The target was phosphatidylethanolamine/phosphatidyl-N-methylethanolamine N-methyltransferase, represented by this sequence: MGGLRLKERLGKKFDEEIRFFKGMMQGPRIVGSIVPTSSITARRMASIVNPNSGLPVLELGPGTGAITKAILQRGVKPENLVAIEYSTDFYEHLVRMYPGVNVINGDAFNLDKTLAHMEGQKFDSAVSAVPLLNFPMQARTAMLESILDRLPHGRPFLQISYGAVSPIIARPDRYHIQHFDFIVRNIPPAQLWIYRRS

The starting nanobody (VHH), numbered sequentially rather than by an antibody scheme, was: QVQLVETGGGLVQPGGSLRLSCTASGYNFSSDPMNWVRQAPGKGLEWLSGINSGGSLAYYVDSVKGRFTISRDNAKNTLYLQMNSLQPDDTAVYFCARIVFSPKTWMNILVWGQGTQVTVSS

A model of the two together, with the target as the first chain:
Amino acid sequence: MGGLRLKERLGKKFDEEIRFFKGMMQGPRIVGSIVPTSSITARRMASIVNPNSGLPVLELGPGTGAITKAILQRGVKPENLVAIEYSTDFYEHLVRMYPGVNVINGDAFNLDKTLAHMEGQKFDSAVSAVPLLNFPMQARTAMLESILDRLPHGRPFLQISYGAVSPIIARPDRYHIQHFDFIVRNIPPAQLWIYRRS
Amino acid sequence: QVQLVETGGGLVQPGGSLRLSCTASGYNFSSDPMNWVRQAPGKGLEWLSGINSGGSLAYYVDSVKGRFTISRDNAKNTLYLQMNSLQPDDTAVYFCARIVFSPKTWMNILVWGQGTQVTVSS
């Protein structure tokens, strides 16, 4: 049993996440499957979080929880993480896997409703895996504005994307856009973008 | 039903060339970007190349840039990978792949076919 090393254990970890996702899709229509967000990518995304700020962290679209895990490993206590997940199945998975995290089954594009129980709450930072490229630009910009209004001035919103450029159109009078990193080892390769209020 | 079928693999000597094909059915091929990925023996998946829906922009990992060329023929629902200057460490199963967005779960999924074996040895 002890003949395999880190490589096999990493392979088993990805296989479990893939198997979980396939079970949620229910059926033989999937030819092949996908590797979820890598641990390297998740740790890079979590790096913008300050666990000592006294403010909770906002996570959008956690899916299987790779980024959730990385945020907690950075020292954020579960009660200081608020995670918004659209899928009821992923929501239930996250509740089971991350006890104490404030997981909300809700819509990241309507934070006034989704976070109505937290009116006036400011967050340390926001981290998003919502696949923005599949939504109209008007929705992307509205979500960004809504998130930035909930952060102290100058604190970051970080978004992963698979496109070559920022998924959100430049508005220099309203926010700064920073290309934070390019993650070659993600599949497919991913870009990390940071937005801050101007 | 969505299908991706890779063909064109085989045994080739170092320095040789192969052209892989991927025939797509069951969805609107011309509306989606496409990718090639591979899996060498005992290794994880490696992304190699991507192409936009119209075929006008192509991207490559550094290790294959200049040797591999991705292209597509939207009228034939077919994706291609021209592989030149093949070396033994290019030996792998090669898959064409697409990203599928699930509106129900808000997840992006890389979906691929059964793959085609490429073996480079003397």

All structures and outcomes described here were computed, and none reflects a measured affinity.

The first variant combined W106Y and N108L in the binder's CDR3 and was strongly disfavored by the calculation. In the starting design, Trp106 lay against target Tyr86, Asp107, Phe109 and Phe135, while Asn108 formed a hydrogen bond with target Asn134. Tyrosine offers a smaller ring system, and a leucine side chain cannot hydrogen bond. The variant could not be placed reliably on the target, however, and the two effects could not be separated.

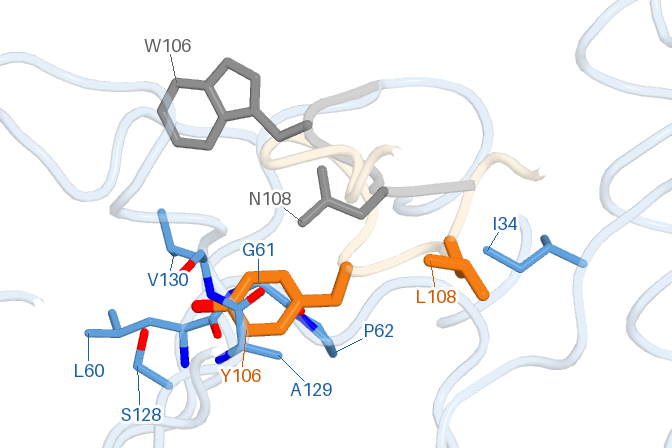
W106Y and N108L are overlaid on the starting pose near target Ile34, Pro62 and Val130, with old side chains in gray, new ones in orange and target residues in blue. Only one of the repeated predictions is pictured each time, with dashes for its possible hydrogen bonds; a bond that most other predictions lack is treated as absent in the text.

The single mutation I99L, near the base of CDR3, was predicted to bind better than the starting design. Isoleucine had contacted target Pro188, and leucine kept that contact while also reaching target Tyr162. Because the two side chains are isomers, the gain probably came from shape, with leucine branching farther from the backbone. This variant became the working design.

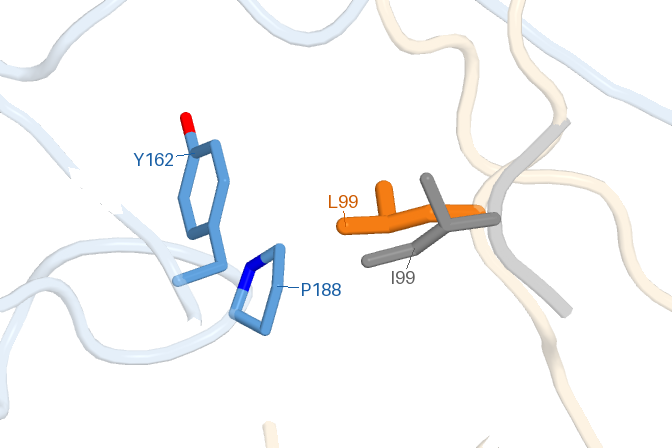
I99L is shown with target Tyr162 and Pro188.

Adding F101W and V111L, both in CDR3, gave a variant expected to be a weaker binder. Trp101 met the same target residues as Phe101, namely Pro131, Asn134 and Phe135, so the larger ring found no new partner. Leu111 rested on target Ile30, where valine had only grazed the stretch from Ile30 to Gly32. These contacts did not explain the decline, and neither mutation was kept.

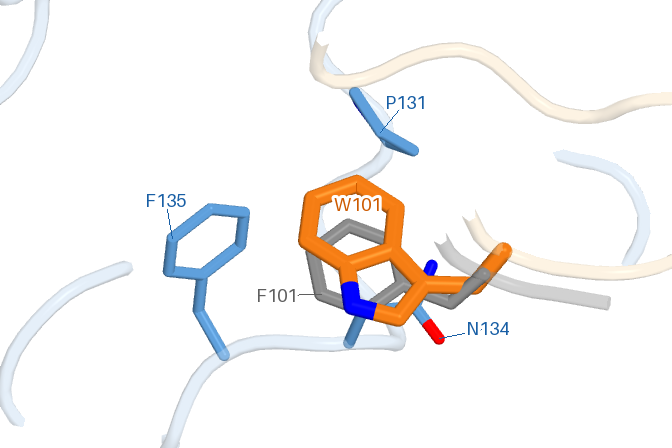
F101W is shown with target Pro131, Asn134 and Phe135.

The CDR3 pair T105I and V111Y was predicted to bind far worse than the working design. Ile105 retained threonine's contacts with target Ser87 and Phe90, and Tyr111 settled against target Gly32. The binder also shifted: Ile109 reached target Gly32, but Trp112 left it, and Leu99 lost target Tyr162. The added bulk may have displaced the loop, although neither mutation could be held responsible alone.

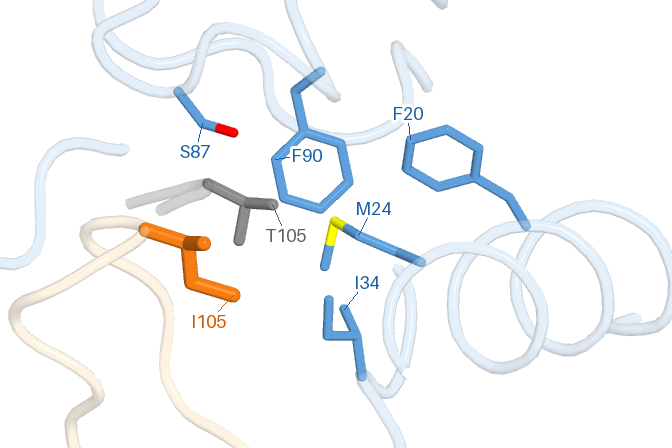
T105I appears among target Met24, Ile34, Ser87 and Phe90.

Introduced alone, T105L left predicted binding essentially unchanged. Leucine kept the contact with the target's helical Phe90 but lost the one with Ser87, while binder Leu4 gained a contact with target Ile30. A more hydrophobic side chain seemed to offer no net advantage at this partly polar site, and Thr105 was retained.

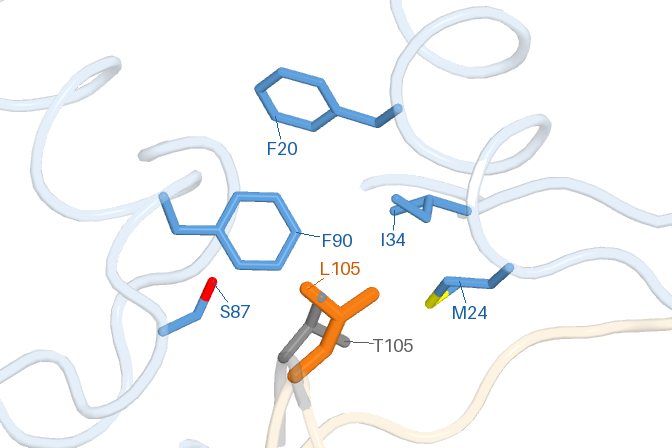
T105L appears among target Met24, Ile34, Ser87 and Phe90.

The calculation heavily disfavored the combination of P103F and N108Y in CDR3. In the working design, Pro103 only brushed target Tyr86, and Asn108 lightly touched target Pro131, Asn134 and Tyr162. No dependable binding mode emerged for the variant. Removing proline may have loosened the loop, or the new rings may not have fitted, but the contacts could not settle the matter.

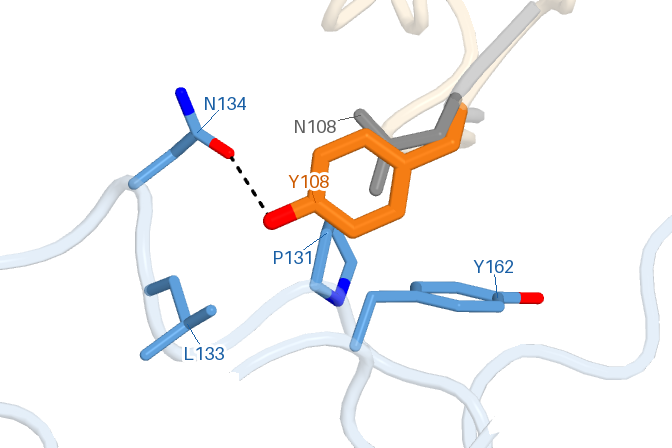
N108Y is drawn beside target Pro131, Leu133, Asn134 and Tyr162.

A variant carrying V100Y and I109Y in CDR3 was expected to be a stronger binder. Val100 had made no consistent contact, whereas Tyr100 reached target Met25. Tyr109 kept isoleucine's contacts with target Phe21 and Ser33 and added Met24 and Ile34, plausibly covering more of this largely hydrophobic patch. The binder moved as well, bringing its Val37, Leu45 and Tyr59 against target Ile187, Arg9 and Ala164, respectively, while Leu99 lost target Tyr162 and Trp112 lost target Gly32 and Ser33. Both mutations entered the working design, with their separate contributions unresolved.

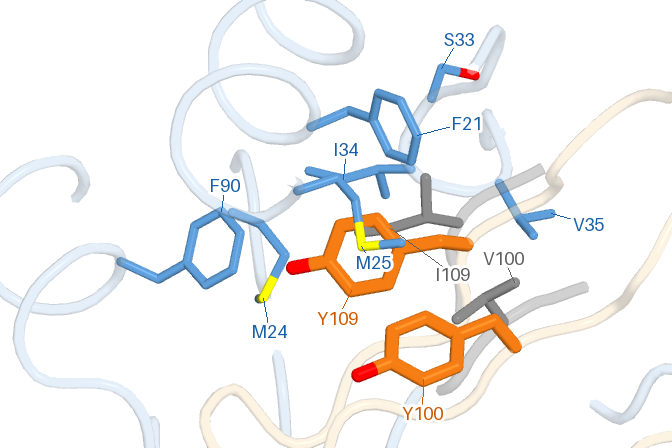
I109Y and V100Y are shown with target Phe21, Met24, Met25, Ser33 and Ile34.

Next, Y59M in CDR2 was paired with Y100G in CDR3, and the result was favored by the calculation. Met59 preserved the contact with target Ala164 and added Gly163, perhaps because a flexible side chain could follow this loop more closely than a ring. Gly100 gave up target Met25. Elsewhere Leu99 regained target Tyr162, while binder Leu45, Met107 and Asn108 lost target Arg9, Gly63 and Pro131, respectively. Both mutations were carried forward, and the contact with target Met25 appeared dispensable.

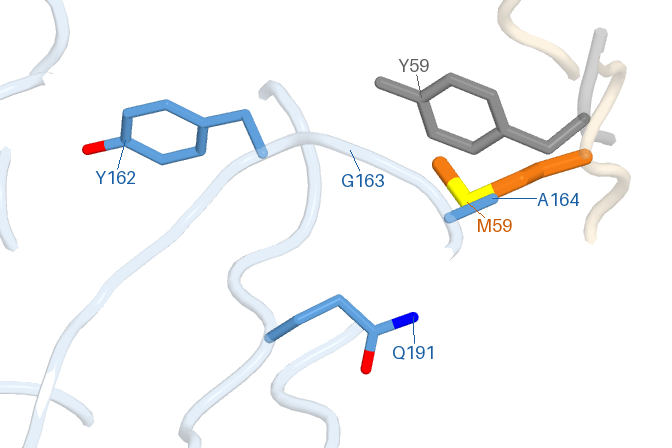
Y59M is shown with target Tyr162, Gly163, Ala164 and Gln191.

The CDR3 mutation M107S made no appreciable difference to predicted binding. Methionine had lain against target Phe21, Ile34 and Phe90, whereas serine only skimmed Phe90 and Pro131. That so much hydrophobic contact could go without penalty suggested that it contributed little on balance. The working design kept Met107.

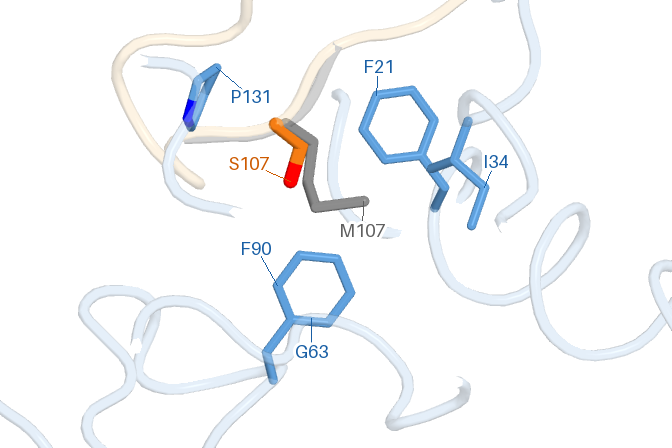
M107S appears with target Phe21, Ile34, Phe90 and Pro131.

With T105Y and L110N in CDR3, the nanobody was expected to be a much weaker binder. Thr105 had contacted target Met24 and Phe90. Leu110 had formed a main-chain hydrogen bond with target Ser33 and set its side chain against target Val35, Ile187 and Pro188. The variant's position on the target was uncertain. A polar amide would probably suit that nonpolar cluster poorly, although the bulk of Tyr105 might also have contributed.

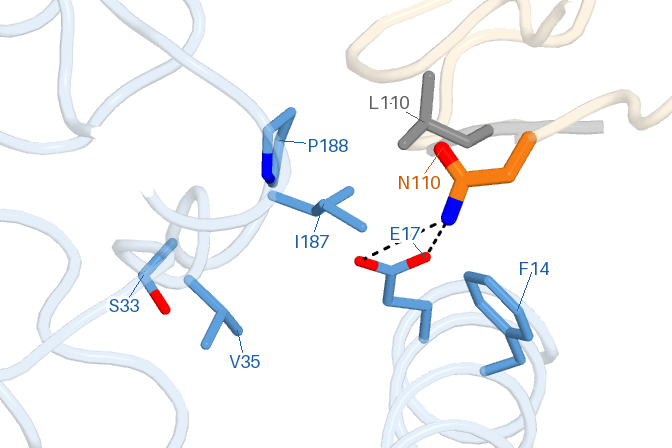
L110N is drawn with target Ser33, Val35, Ile187 and Pro188.

On its own, V111Y was predicted to bind about as well as the working design. Tyrosine turned valine's glancing contacts with target Val31 and Gly32 into closer ones. Binder Met107 gained target Gly63 and Tyr109 gained target Ser33 and Ile34, while Thr105 lost target Met24. A ring was thus tolerated at position 111 in this background, but it brought no evident benefit and was not adopted.

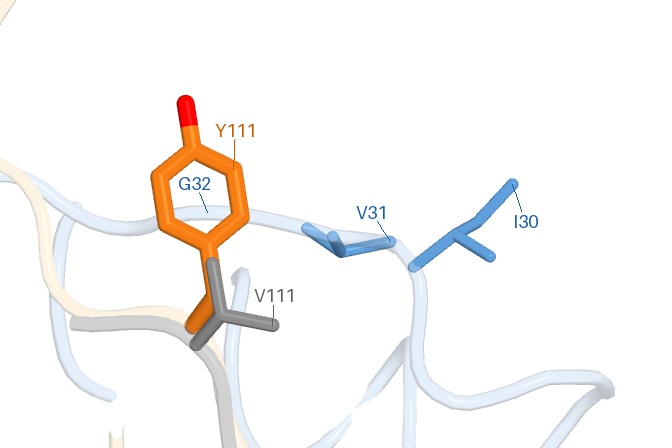
V111Y is shown beside target Ile30, Val31 and Gly32.

Combining M59Y in CDR2 with L110Y in CDR3 produced a variant predicted to bind far worse. Tyr59 kept target Ala164, lost Gly163 and formed a hydrogen bond to the backbone of Tyr162. Tyr110 retained all of leucine's partners, including the main-chain bond to target Ser33, but binder Leu99 lost target Pro188. These modest changes did not fully explain so large a decline. One possibility was that the ring at position 110 crowded the surface it shared with Leu99.

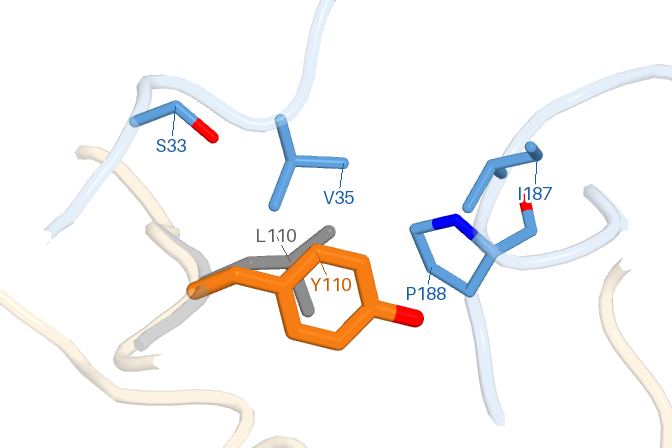
L110Y is drawn with target Ser33, Val35, Ile187 and Pro188.

When M59Y was instead paired with W106Y, the calculation showed no clear preference, and the working design stood. Tyr59 again bonded to the backbone of target Tyr162, in place of methionine's contacts. Tyr106 kept target Tyr86, Phe109 and Phe135 and added contact with Asp107, including a hydrogen bond. Binder Met107, Asn108 and Tyr109 gained contacts, while Thr105 lost target Phe90. Tyrosine could therefore occupy the aromatic site in this background, and the tolerance of M59Y pointed to L110Y as the likelier liability in the preceding variant.

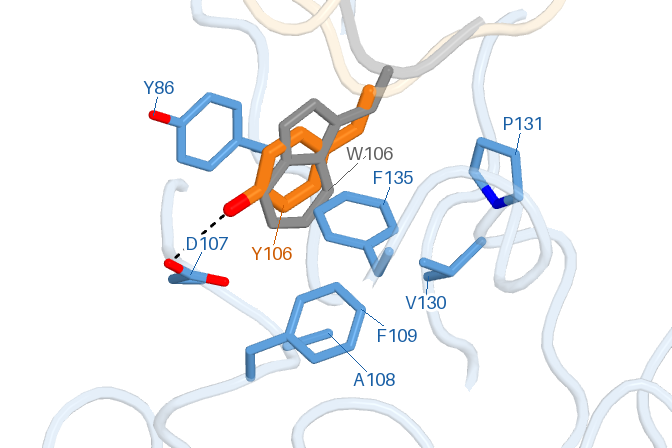
W106Y appears among target Tyr86, Asp107, Phe109 and Phe135.

The mutation S102N in CDR3 was neutral in the prediction and was not retained. Serine had made only marginal contact with target Met25, and asparagine found no consistent partner. Exchanging one small polar residue for another seemed to matter little at the edge of the interface.

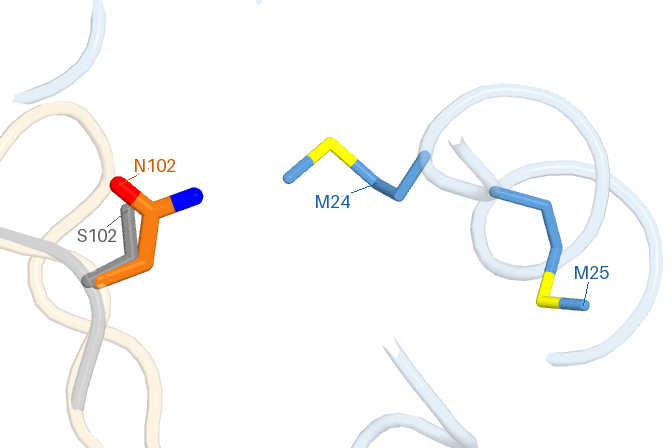
S102N is shown near target Met24 and Met25.

Together, M107S and Y109I in CDR3 were predicted to bind better, and both passed into the working design. Ser107 replaced methionine's packing against target Phe21, Ile34 and Phe90 with light contacts to Met24, Ile34, Phe90 and Pro131. The restored Ile109 kept target Phe21 but lacked tyrosine's contact with Ile30. Meanwhile binder Trp106, Val111 and Trp112 gained target Asp107, Phe21 and Val31, respectively, so the smaller side chains may have let their neighbors settle closer. Since M107S alone had been neutral, the gain probably required Y109I, by itself or in combination.

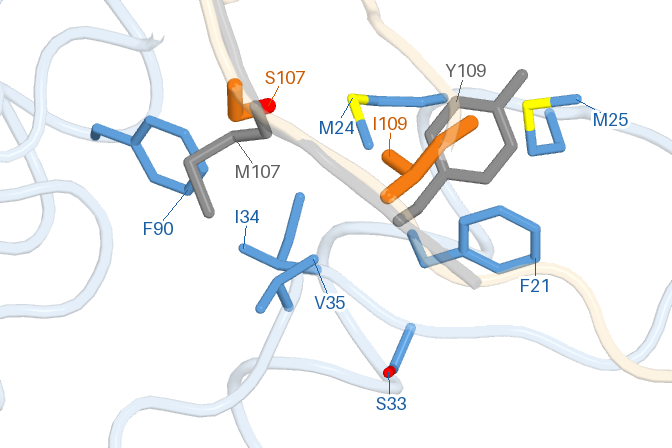
Y109I and M107S are shown with target Phe21, Met24, Ile34 and Phe90.

Introducing P103L and L110D into CDR3 gave a variant expected to be a far weaker binder. Pro103 had only grazed target Tyr86, whereas Leu110 had bonded to the main chain of target Ser33 and rested against Ile187 and Pro188. The variant adopted no well-defined position on the target. Burying a charged carboxylate against that nonpolar surface would probably be costly, though the loss of proline could also have altered the loop.

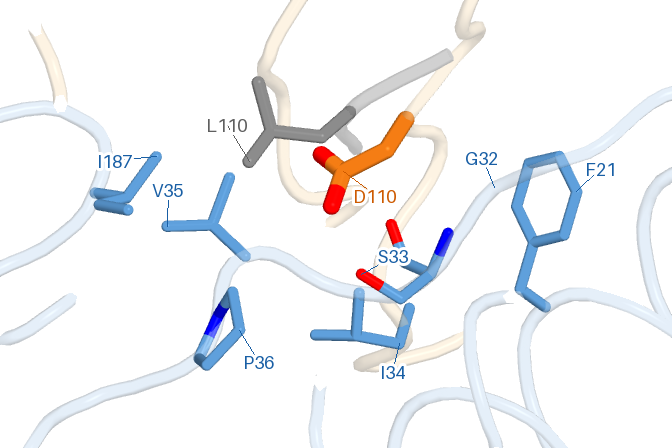
L110D is overlaid on the working design's pose near target Phe21, Ser33, Val35 and Ile187.

The adjacent CDR3 mutations W106Y and S107G were sharply disfavored by the calculation. Trp106 had engaged target Tyr86, Asp107, Phe109 and Phe135, while Ser107 had touched the target only lightly. No reliable complex was obtained for the variant. Because Tyr106 had been tolerated in one other background, glycine may have made the loop too flexible, alone or together with the smaller ring.

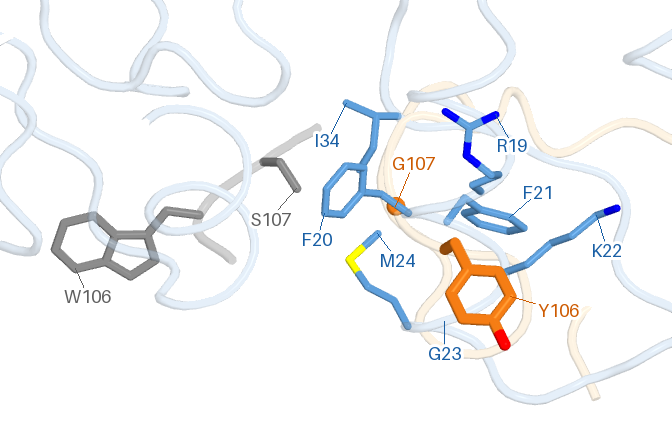
W106Y and S107G are overlaid on the working design's pose near target Phe20, Phe21, Met24 and Ile34.

The best design of the series differed from the start by Y59M, I99L, V100G and M107S. It had a confidently modelled interface and was predicted to bind far better than the starting nanobody. Its sequence was: QVQLVETGGGLVQPGGSLRLSCTASGYNFSSDPMNWVRQAPGKGLEWLSGINSGGSLAMYVDSVKGRFTISRDNAKNTLYLQMNSLQPDDTAVYFCARLGFSPKTWSNILVWGQGTQVTVSS

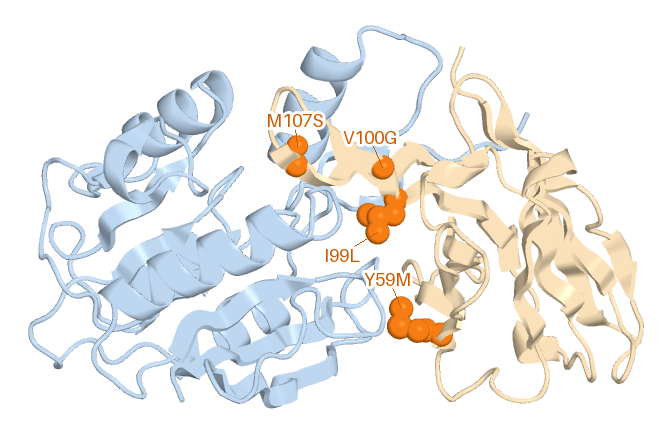
The final complex is shown with the target in pale blue, the binder in pale orange and the side chains that differ from the start as orange spheres.

Overall, the predictions favored a largely hydrophobic interface carried by CDR3. Leucines at binder positions 99 and 110 covered the target surface around Tyr162, Ile187 and Pro188. Aromatic Phe101 lay against target Pro131 and Phe135, and Trp106 against target Tyr86, Phe109 and Phe135, while compact Ile109 and Val111 met target Phe21. Asn108 supplied a polar partner for target Asn134, and the backbones of binder Asn108, Leu110 and Trp112 paired with those of target Val35, Ser33 and Val31, respectively. Beyond CDR3, Met59 rested on target Ala164, and the framework extended the interface, with Val37 and Trp47 on the target loop from Val184 to Pro189 and Gln39 bonded to target Arg9. Binder positions 100 and 107 needed no large side chain.

The clearest change to avoid was replacing Leu110 with a polar, charged or aromatic residue. Variants that put leucine or tyrosine at 108, removed Pro103 or placed glycine at 107 were also predicted to bind far worse, although each of these warnings rested on paired mutations. Extra bulk at 101, 105 or 111 brought no predicted gain, and the calculation appeared to favor close fit over side-chain size.